The target is a putative restriction endonuclease domain-containing protein from Planktothrix serta, possibly just one domain of it.

Target sequence: MADMKADIEVLDIYYYPDVIVTCDPRDREFQYFKRYPKLIIEVISPGTEGFDRGKKFEDYRHLDTLKEYVLIAQDRSSVECFRKNSEGLWVLYPYSSGQEIYLESLDFRCSINDIYEDVEFQVTT

Starting binder: QLNLSNLQANPNAKKKYFIYRLLIRILIKIYKKLEEEEEKEELSEEERREREIIKKRILDQIKELIKAAKEAKEELEEEEEQ

In silico complex, binder last:
Amino acid sequence: MADMKADIEVLDIYYYPDVIVTCDPRDREFQYFKRYPKLIIEVISPGTEGFDRGKKFEDYRHLDTLKEYVLIAQDRSSVECFRKNSEGLWVLYPYSSGQEIYLESLDFRCSINDIYEDVEFQVTT
Amino acid sequence: QLNLSNLQANPNAKKKYFIYRLLIRILIKIYKKLEEEEEKEELSEEERREREIIKKRILDQIKELIKAAKEAKEELEEEEEQ
């Protein structure tokens, strides 16, 4: 997997996010980590979603440049966007089948159905 | 400096391949959208510069994910031969 660290300097920790996007000039000089991301995307599973929504998200909120934290489910058609508003508050925008996601940080819109096109989830009955 | 990623389970080859393909699909859609907006919008020099940095980062991630997906697929095929 891409070996780009999200470096949370104030906490002296790091993670490897699935996607990290930055446009901050200060990140230009770093080859193996970024400190000033605009957007982080994580693909989650039932076994990891508690950590991804809890401690990991709490730690990521120390990154002052971060505007959006996106959780993509791998077991159902679900995307959750946590977006930092102008007051510094993190607001959850949940999206599911039949809806269009919006990633404000990139001004990007896409149908959930297009994201999960041809994806077969295992169904246990 | 403490690495907390080790607290998570590592996915098997099948799950890796699924995750990487999903991310590649999403990133390609984002990349195309950013290119289309450059052609249609009047962007300030600062906005244009930011878009180029973002596009390059996304393209680099796409390239790394394609490489990782190929490796995961090969690993999956090896597991099935056993």

All structures and binding effects here are model predictions, so experiments might show otherwise.

## Position 20

Would you be able to tell me whether Tyr20→Gly damages the interface between this binder and the target?

Prediction: No, it likely benefits binding. Tyr20, in the binder's first helix, rests against target Met1, which glycine hardly reaches. Binder Lys16 takes up that contact, while Leu23 gains target Val19 and Ile53 gains target Pro25. Removing the ring may let the helices settle more snugly. This variant becomes the incumbent, the best design so far.

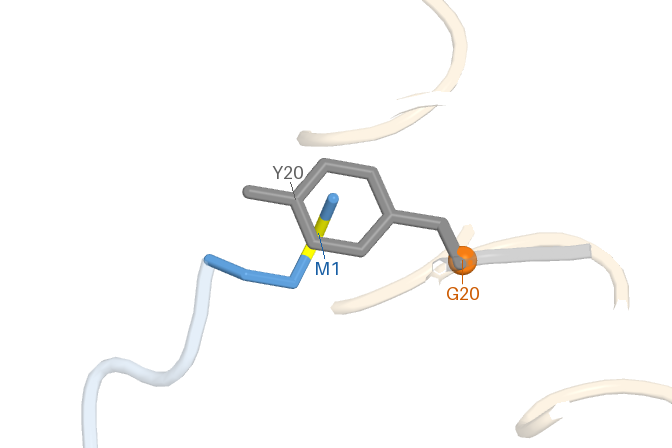
Tyr20→Gly beside target Met1, with the old side chain gray, the new one orange and target residues blue. In every panel, a dashed line is a polar contact in that particular model; the discussion ignores those that don't recur across predictions.

## Positions 23, 29 and 69

Does Leu23→Met + Lys29→Arg + Ala69→Ile reduce the binder's affinity for the target?

Prediction: Yes, affinity seems to fall sharply, and no reliable binding arrangement emerges. In the incumbent's first helix, Leu23 sits against target Asp18, Val19 and Val43, and Lys29 against target Phe108, Cys110 and Asp114. Ala69, in the second helix, only grazes target Met1. The loss cannot be assigned to any one edit, and all are dropped.

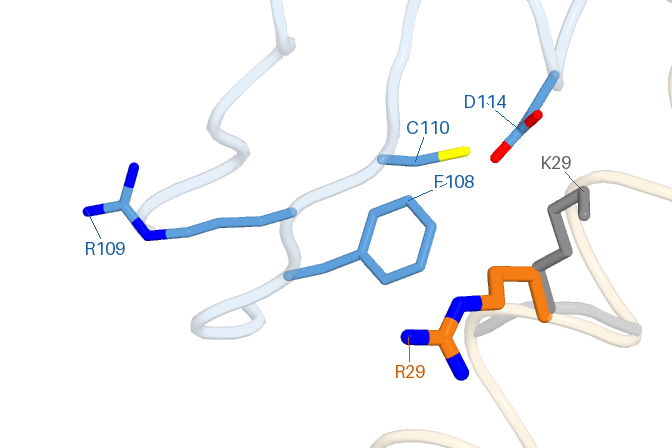
Lys29→Arg overlaid on the earlier pose, near target Phe108, Cys110 and Asp114.

## Positions 23, 37 and 50

Suppose Leu23→Met + Glu37→Gln + Glu50→Asp were introduced. What would happen to binding?

Prediction: It would probably weaken greatly, with no dependable pose. Gln37 would remove a negative charge near target Asp107, while Asp50 shortens a second-helix side chain touching target Cys23. Leu23→Met recurs from the previous variant, so flexible methionine may suit the target's valines less well than branched leucine, although it is never tested alone.

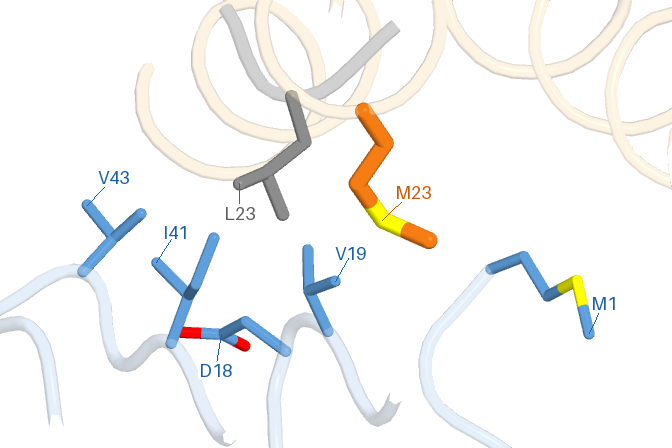
Leu23→Met among target Asp18, Val19, Ile41 and Val43.

## Positions 1, 3 and 5

Would Gln1→Phe + Asn3→Val + Ser5→Phe damage the interface?

Prediction: Yes, binding likely suffers badly, and the binder docks differently. These polar residues in its N-terminal loop hydrogen-bond to target Asp7, Ile13, Tyr14 and Tyr16, bonds that hydrophobic side chains cannot replace. In the new pose, Phe1 lies on target Cys23 and Leu106, and Val3 on target Val21, possibly competing for the patch the second helix normally covers.

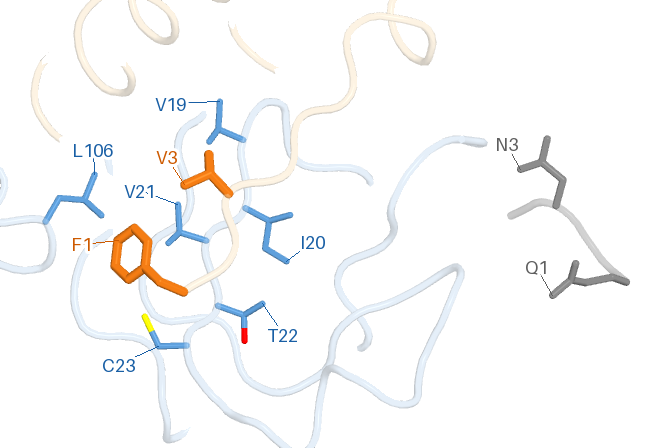
Gln1→Phe + Asn3→Val near target Val21, Cys23 and Leu106, with the old binder overlaid on the new pose.

## Positions 5, 30 and 50

Does Ser5→Val + Ile30→Val + Glu50→Trp reduce affinity?

Prediction: Yes, affinity seems to drop steeply as the pose changes. Binder residue 5 trades its hydrogen bond to target Tyr16 for a backbone pairing with target Thr22, and residue 50 moves from target Cys23 to Arg28. Ile30 lies against target Leu106 and Phe108, whereas the smaller valine just brushes Leu106. Lost hydrophobic contact may contribute, but the edits cannot be separated.

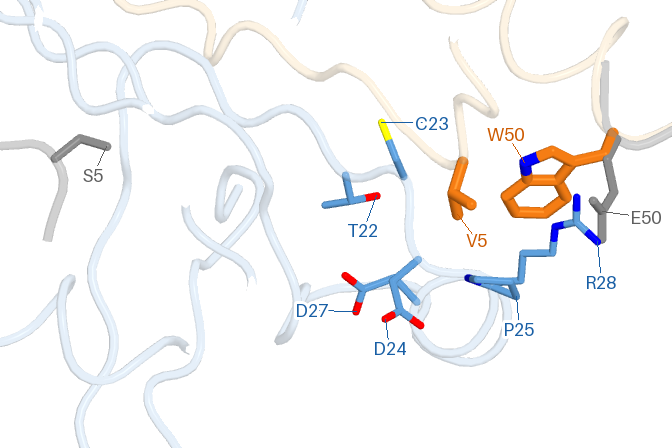
Ser5→Val + Glu50→Trp near target Thr22, Cys23 and Arg28, with the old binder overlaid on the new pose.

## Position 30

Suppose Ile30→Leu were introduced alone. What would happen to binding?

Prediction: It would probably become much weaker, with no trustworthy pose. Leucine matches isoleucine in size and hydrophobicity but branches farther from the backbone. Together with the valine variant, this suggests that target Leu106 and Phe108 need both isoleucine's length and its shape at this spot on the first helix.

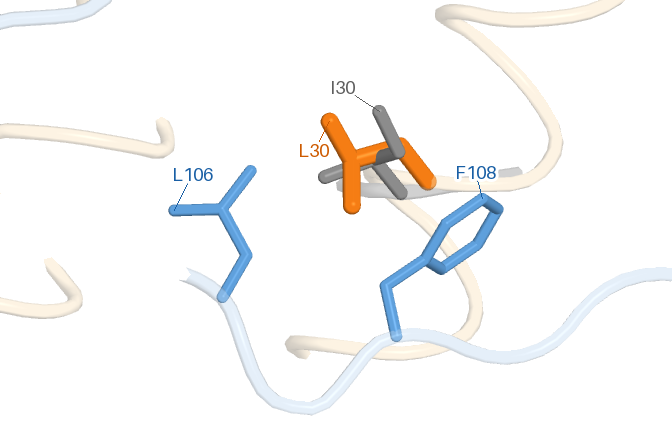
Ile30→Leu beside target Leu106 and Phe108.

## Positions 7, 27 and 33

Can you tell me whether Leu7→Val + Leu27→Phe + Lys33→Tyr damages the interface?

Prediction: Yes, binding likely suffers severely, and the model finds no convincing complex. The binder's loop residue Leu7 normally touches target Phe51, and Leu27 touches target Val19. Lys33 lies along target Phe108, forms a salt bridge with Asp107 and hydrogen-bonds to the neighboring backbone. Tyrosine cannot supply that charge, though either leucine edit could also be responsible.

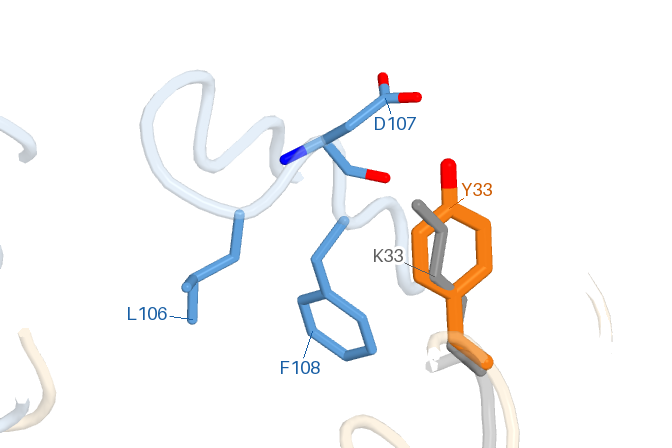
Lys33→Tyr overlaid on the earlier pose, near target Leu106, Asp107 and Phe108.

## Positions 3, 37 and 57

Does Asn3→Gln + Glu37→Asp + Arg57→Lys reduce affinity?

Prediction: Yes, affinity seems to decrease greatly. Binder residue 3 shifts from target Tyr14 to Tyr15 and Tyr16, while Asp37 keeps a negative charge near target Asp107. Arg57, in the second helix, touches target Met4 and hydrogen-bonds to the Ile20 backbone. Lysine instead lies on target Thr22, close to the positive Lys34. That repulsion may contribute, as may losing the contacts gained with Gly20.

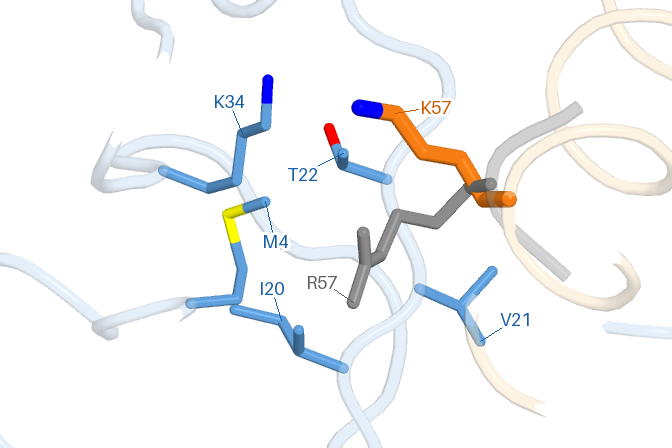
Arg57→Lys near target Met4, Ile20, Thr22 and Lys34.

## Positions 3, 7 and 54

Suppose Asn3→Leu + Leu7→Lys + Ile54→Arg were introduced. How would binding respond?

Prediction: It would probably weaken drastically, leaving no credible pose. In the incumbent, Asn3 hydrogen-bonds to target Tyr14, Leu7 meets target Phe51, and Ile54 covers target Val21, Cys23 and Leu106. Placing arginine's charge on that hydrophobic patch is a plausible cause, but the loop edits cloud the picture.

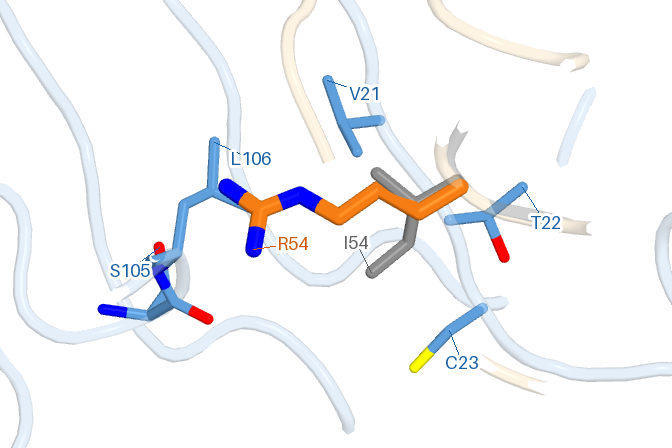
Ile54→Arg overlaid on the earlier pose, near target Val21, Cys23 and Leu106.

## Positions 18, 43 and 57

Would Phe18→Glu + Leu43→Phe + Arg57→Gln damage the interface?

Prediction: No, binding likely holds. Binder residue 18 gives up its packing against target Gln74 and Val119, and loop residue 43 has no lasting target contact either way. Gln57 hydrogen-bonds to the backbone of target Thr22 instead of Ile20, and binder Glu50 gains a salt bridge with target Lys38. Unlike lysine, glutamine keeps a backbone bond and brings no charge toward target Lys34, which may explain the tolerance. The incumbent stays.

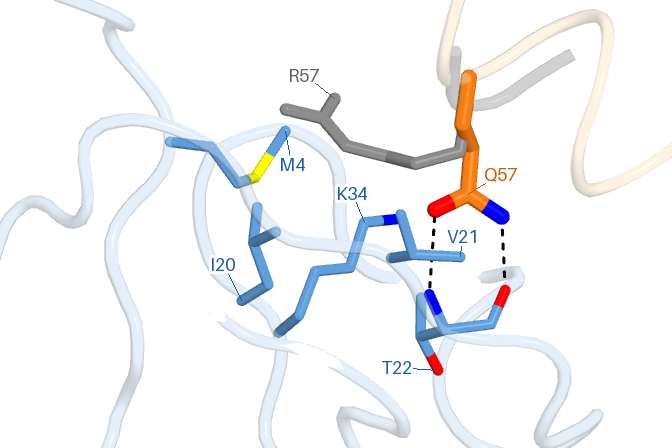
Arg57→Gln near target Ile20, Thr22 and Lys34.

## Positions 42, 53 and 65

Does Glu42→Gln + Ile53→Met + Leu65→Tyr reduce affinity?

Prediction: No, affinity seems to increase. Loop residue 42 remains clear of the target. In the second helix, Met53 keeps isoleucine's contacts with target Cys23 and Arg28 and exchanges Pro25 for Asp24. Residue 65 leaves target Met1 to lie on Asp18, its new hydroxyl able to hydrogen-bond to that residue's backbone. Either change could help, but neither is isolated. All three edits join Gly20 in the new incumbent.

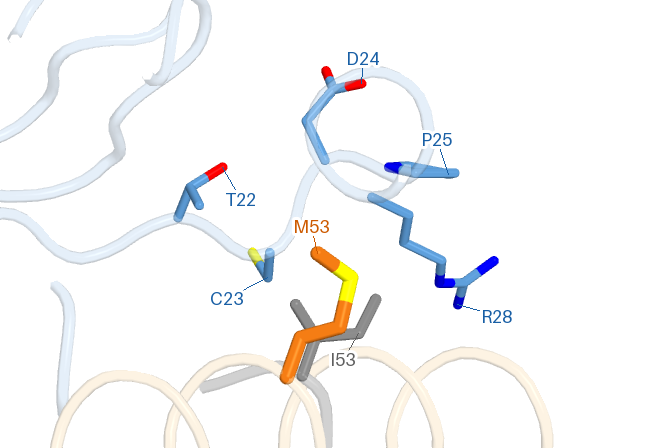
Ile53→Met near target Cys23, Asp24, Pro25 and Arg28.

## Position 46

Suppose Glu46→Phe were introduced. What would happen to binding?

Prediction: Probably little change at all. Neither side chain makes steady target contact from this early part of the second helix, so the ring presumably has nothing to grip. The binder's distant Gln1 picks up contacts with target Asp7, Asp12 and Ile13, to no evident benefit. The edit is not kept.

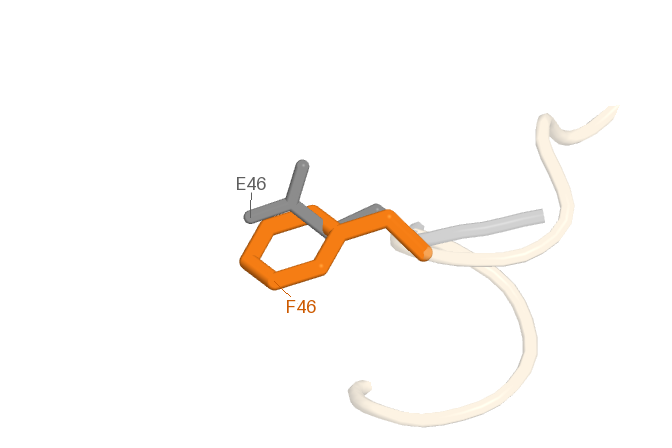
Glu46→Phe, with no target residue close enough to draw.

## Position 29

Would you be able to tell me whether Lys29→Arg alone damages the interface?

Prediction: No, binding likely holds. Arginine retains the contacts with target Phe108 and Asp114, loses Cys110 and forms a salt bridge with Asp114. The trade appears even, so Lys29 stays. This also suggests that the edit's companions caused the earlier loss, although the incumbent has since changed.

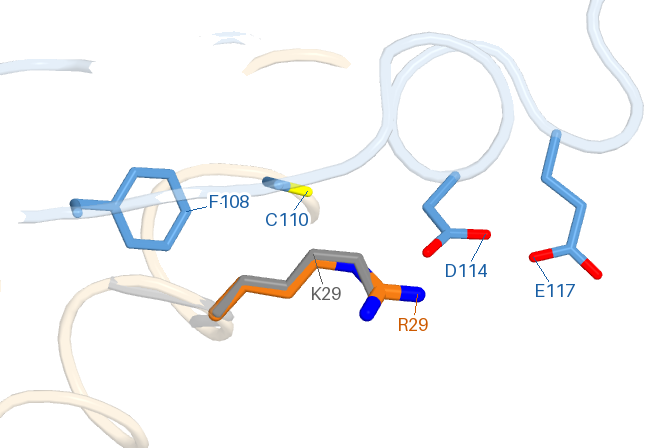
Lys29→Arg near target Phe108, Cys110 and Asp114.

## Position 58

Does Ile58→Glu reduce affinity?

Prediction: Yes, affinity seems to plummet, and no reliable pose remains. Ile58, in the second helix, only skims target Val21, so direct contacts do not explain so large an effect. Glutamate may put a charge beside a hydrophobic surface or disturb the packing between the binder's helices.

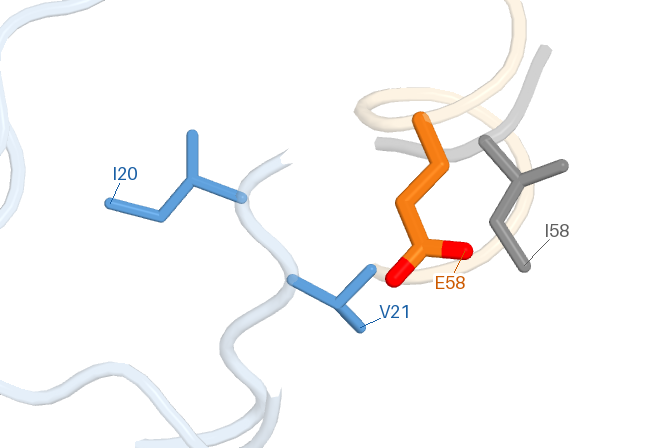
Ile58→Glu overlaid on the earlier pose, near target Ile20 and Val21.

## Position 21

Suppose Arg21→Lys were introduced. How would binding respond?

Prediction: It would probably stay much the same. Arg21 only just reaches target Asp118 from the first helix, and lysine keeps the positive charge without any lasting contact. That fringe interaction appears to matter little, and the incumbent stands.

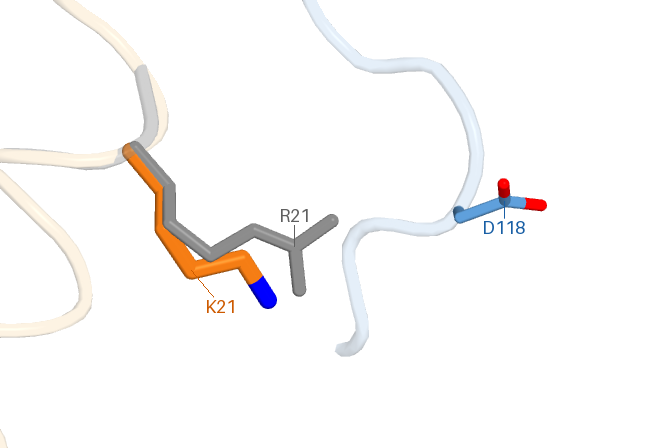
Arg21→Lys near target Asp118.

## Positions 21, 23 and 29

Can you tell me whether Arg21→Phe + Leu23→Phe + Lys29→Gln damages the interface?

Prediction: Yes, binding likely suffers heavily, with no convincing pose. Arg21 is peripheral, but a ring at binder position 23 may crowd target Asp18 and Val43, and Gln29 removes the positive charge beside target Asp114. Every variant replacing Leu23 fares poorly, though always with other edits present.

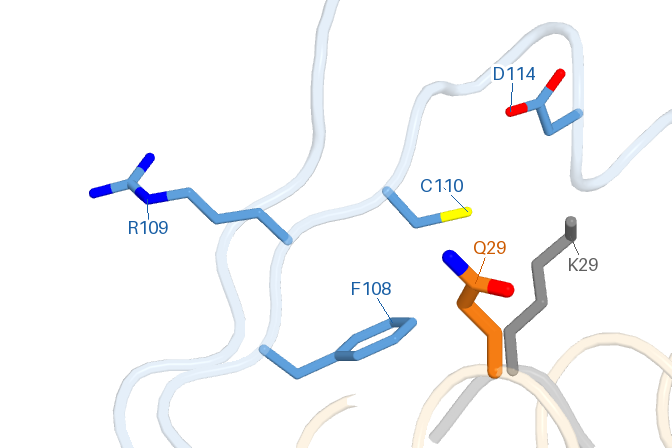
Lys29→Gln overlaid on the earlier pose, near target Phe108, Cys110 and Asp114.

## Position 26

Does Ile26→Leu reduce affinity?

Prediction: No, affinity seems steady. Leucine keeps the contact with target Phe108 and adds Ile115, while binder Leu23 loses target Asp18. This part of the hydrophobic surface apparently accepts either shape, unlike the site one helical turn away at position 30. Ile26 stays.

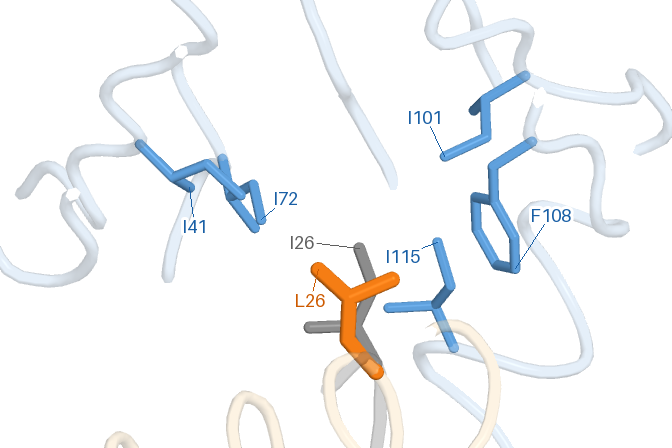
Ile26→Leu among target Ile41, Ile72, Phe108 and Ile115.

## Position 65

Suppose Tyr65→Asn were introduced. What would happen to binding?

Prediction: Probably very little. The shorter asparagine loses both the packing and the backbone hydrogen bond at target Asp18, while binder Leu4 gains contacts with target Ile13 and Tyr14. Tyrosine's interactions therefore look dispensable or easily offset, which cautions against crediting them for the earlier gain. The incumbent keeps Tyr65.

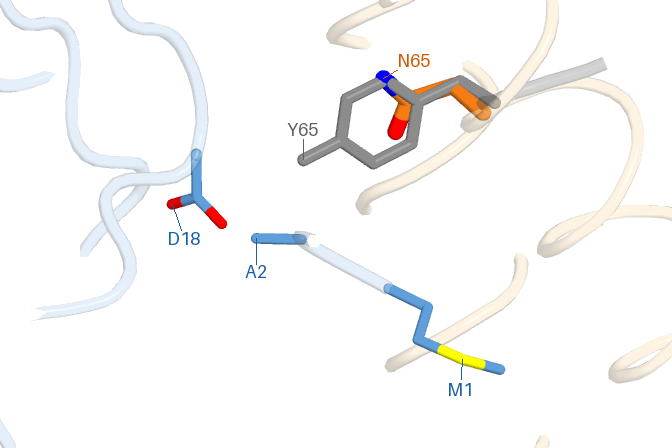
Tyr65→Asn near target Met1, Ala2 and Asp18.

## Positions 15, 19 and 26

Would Lys15→Ile + Ile19→Asn + Ile26→Leu damage the interface?

Prediction: No, binding likely holds. Along the first helix, residue 15 still only brushes target Gln74, Asn19 touches target Val43 as isoleucine does, and Leu26 again adds target Ile115. Binder Lys29 loses target Cys110, and Lys33 loses its bond to the target Asp107 backbone. This end of the helix seems to tolerate changes in polarity, but the edits bring no clear gain and are not kept.

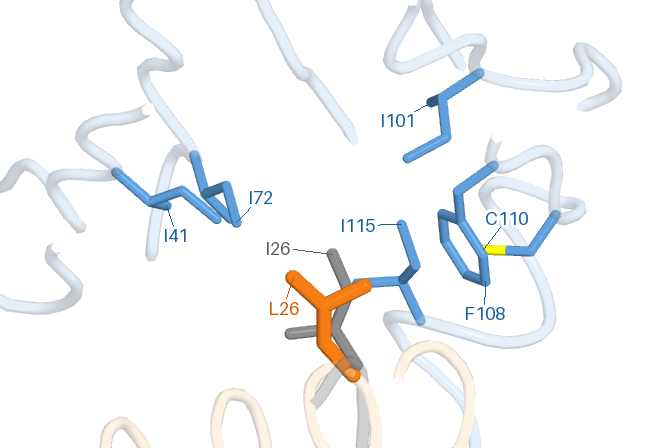
Ile26→Leu near target Phe108, Cys110 and Ile115.

## What this target wants

The best design carries Tyr20→Gly + Glu42→Gln + Ile53→Met + Leu65→Tyr. It is predicted to bind far better than the starting binder, with a confidently modelled interface.

Final binder: QLNLSNLQANPNAKKKYFIGRLLIRILIKIYKKLEEEEEKEQLSEEERREREMIKKRILDQIKEYIKAAKEAKEELEEEEEQ

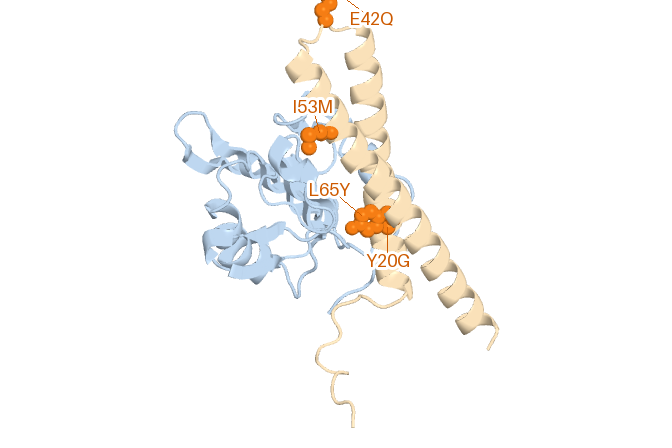
The final complex, with the target pale blue, the binder pale orange and side chains that differ from the start as orange spheres.

The predictions favor two helices presenting well-fitted aliphatic side chains. On the binder's first helix, that means Ile30 against target Leu106 and Phe108, isoleucine or leucine at 26, probably Leu23 against target Val43, and glycine over tyrosine at 20. On the second, Ile54 covers target Val21, Cys23 and Leu106, with Ile58 and Met53 nearby. Binder Leu22, Leu27 and Glu50 also contact the target, though their individual importance is unresolved.

Around this core, the predictions favor lysine or arginine at 29 beside target Asp114, and probably Lys33 beside target Asp107. Binder Arg25, Gln61 and either arginine or glutamine at 57 supply hydrogen bonds to the target's backbone, although the first two are never varied. Positions 15, 18, 19, 21, 43, 46 and 65 tolerate the substitutions tried.

The clearest things to avoid are leucine at 30 and glutamate at 58. Combined edits also caution against replacing Leu23, putting arginine at 54 or lysine at 57, and making the N-terminal loop strongly hydrophobic.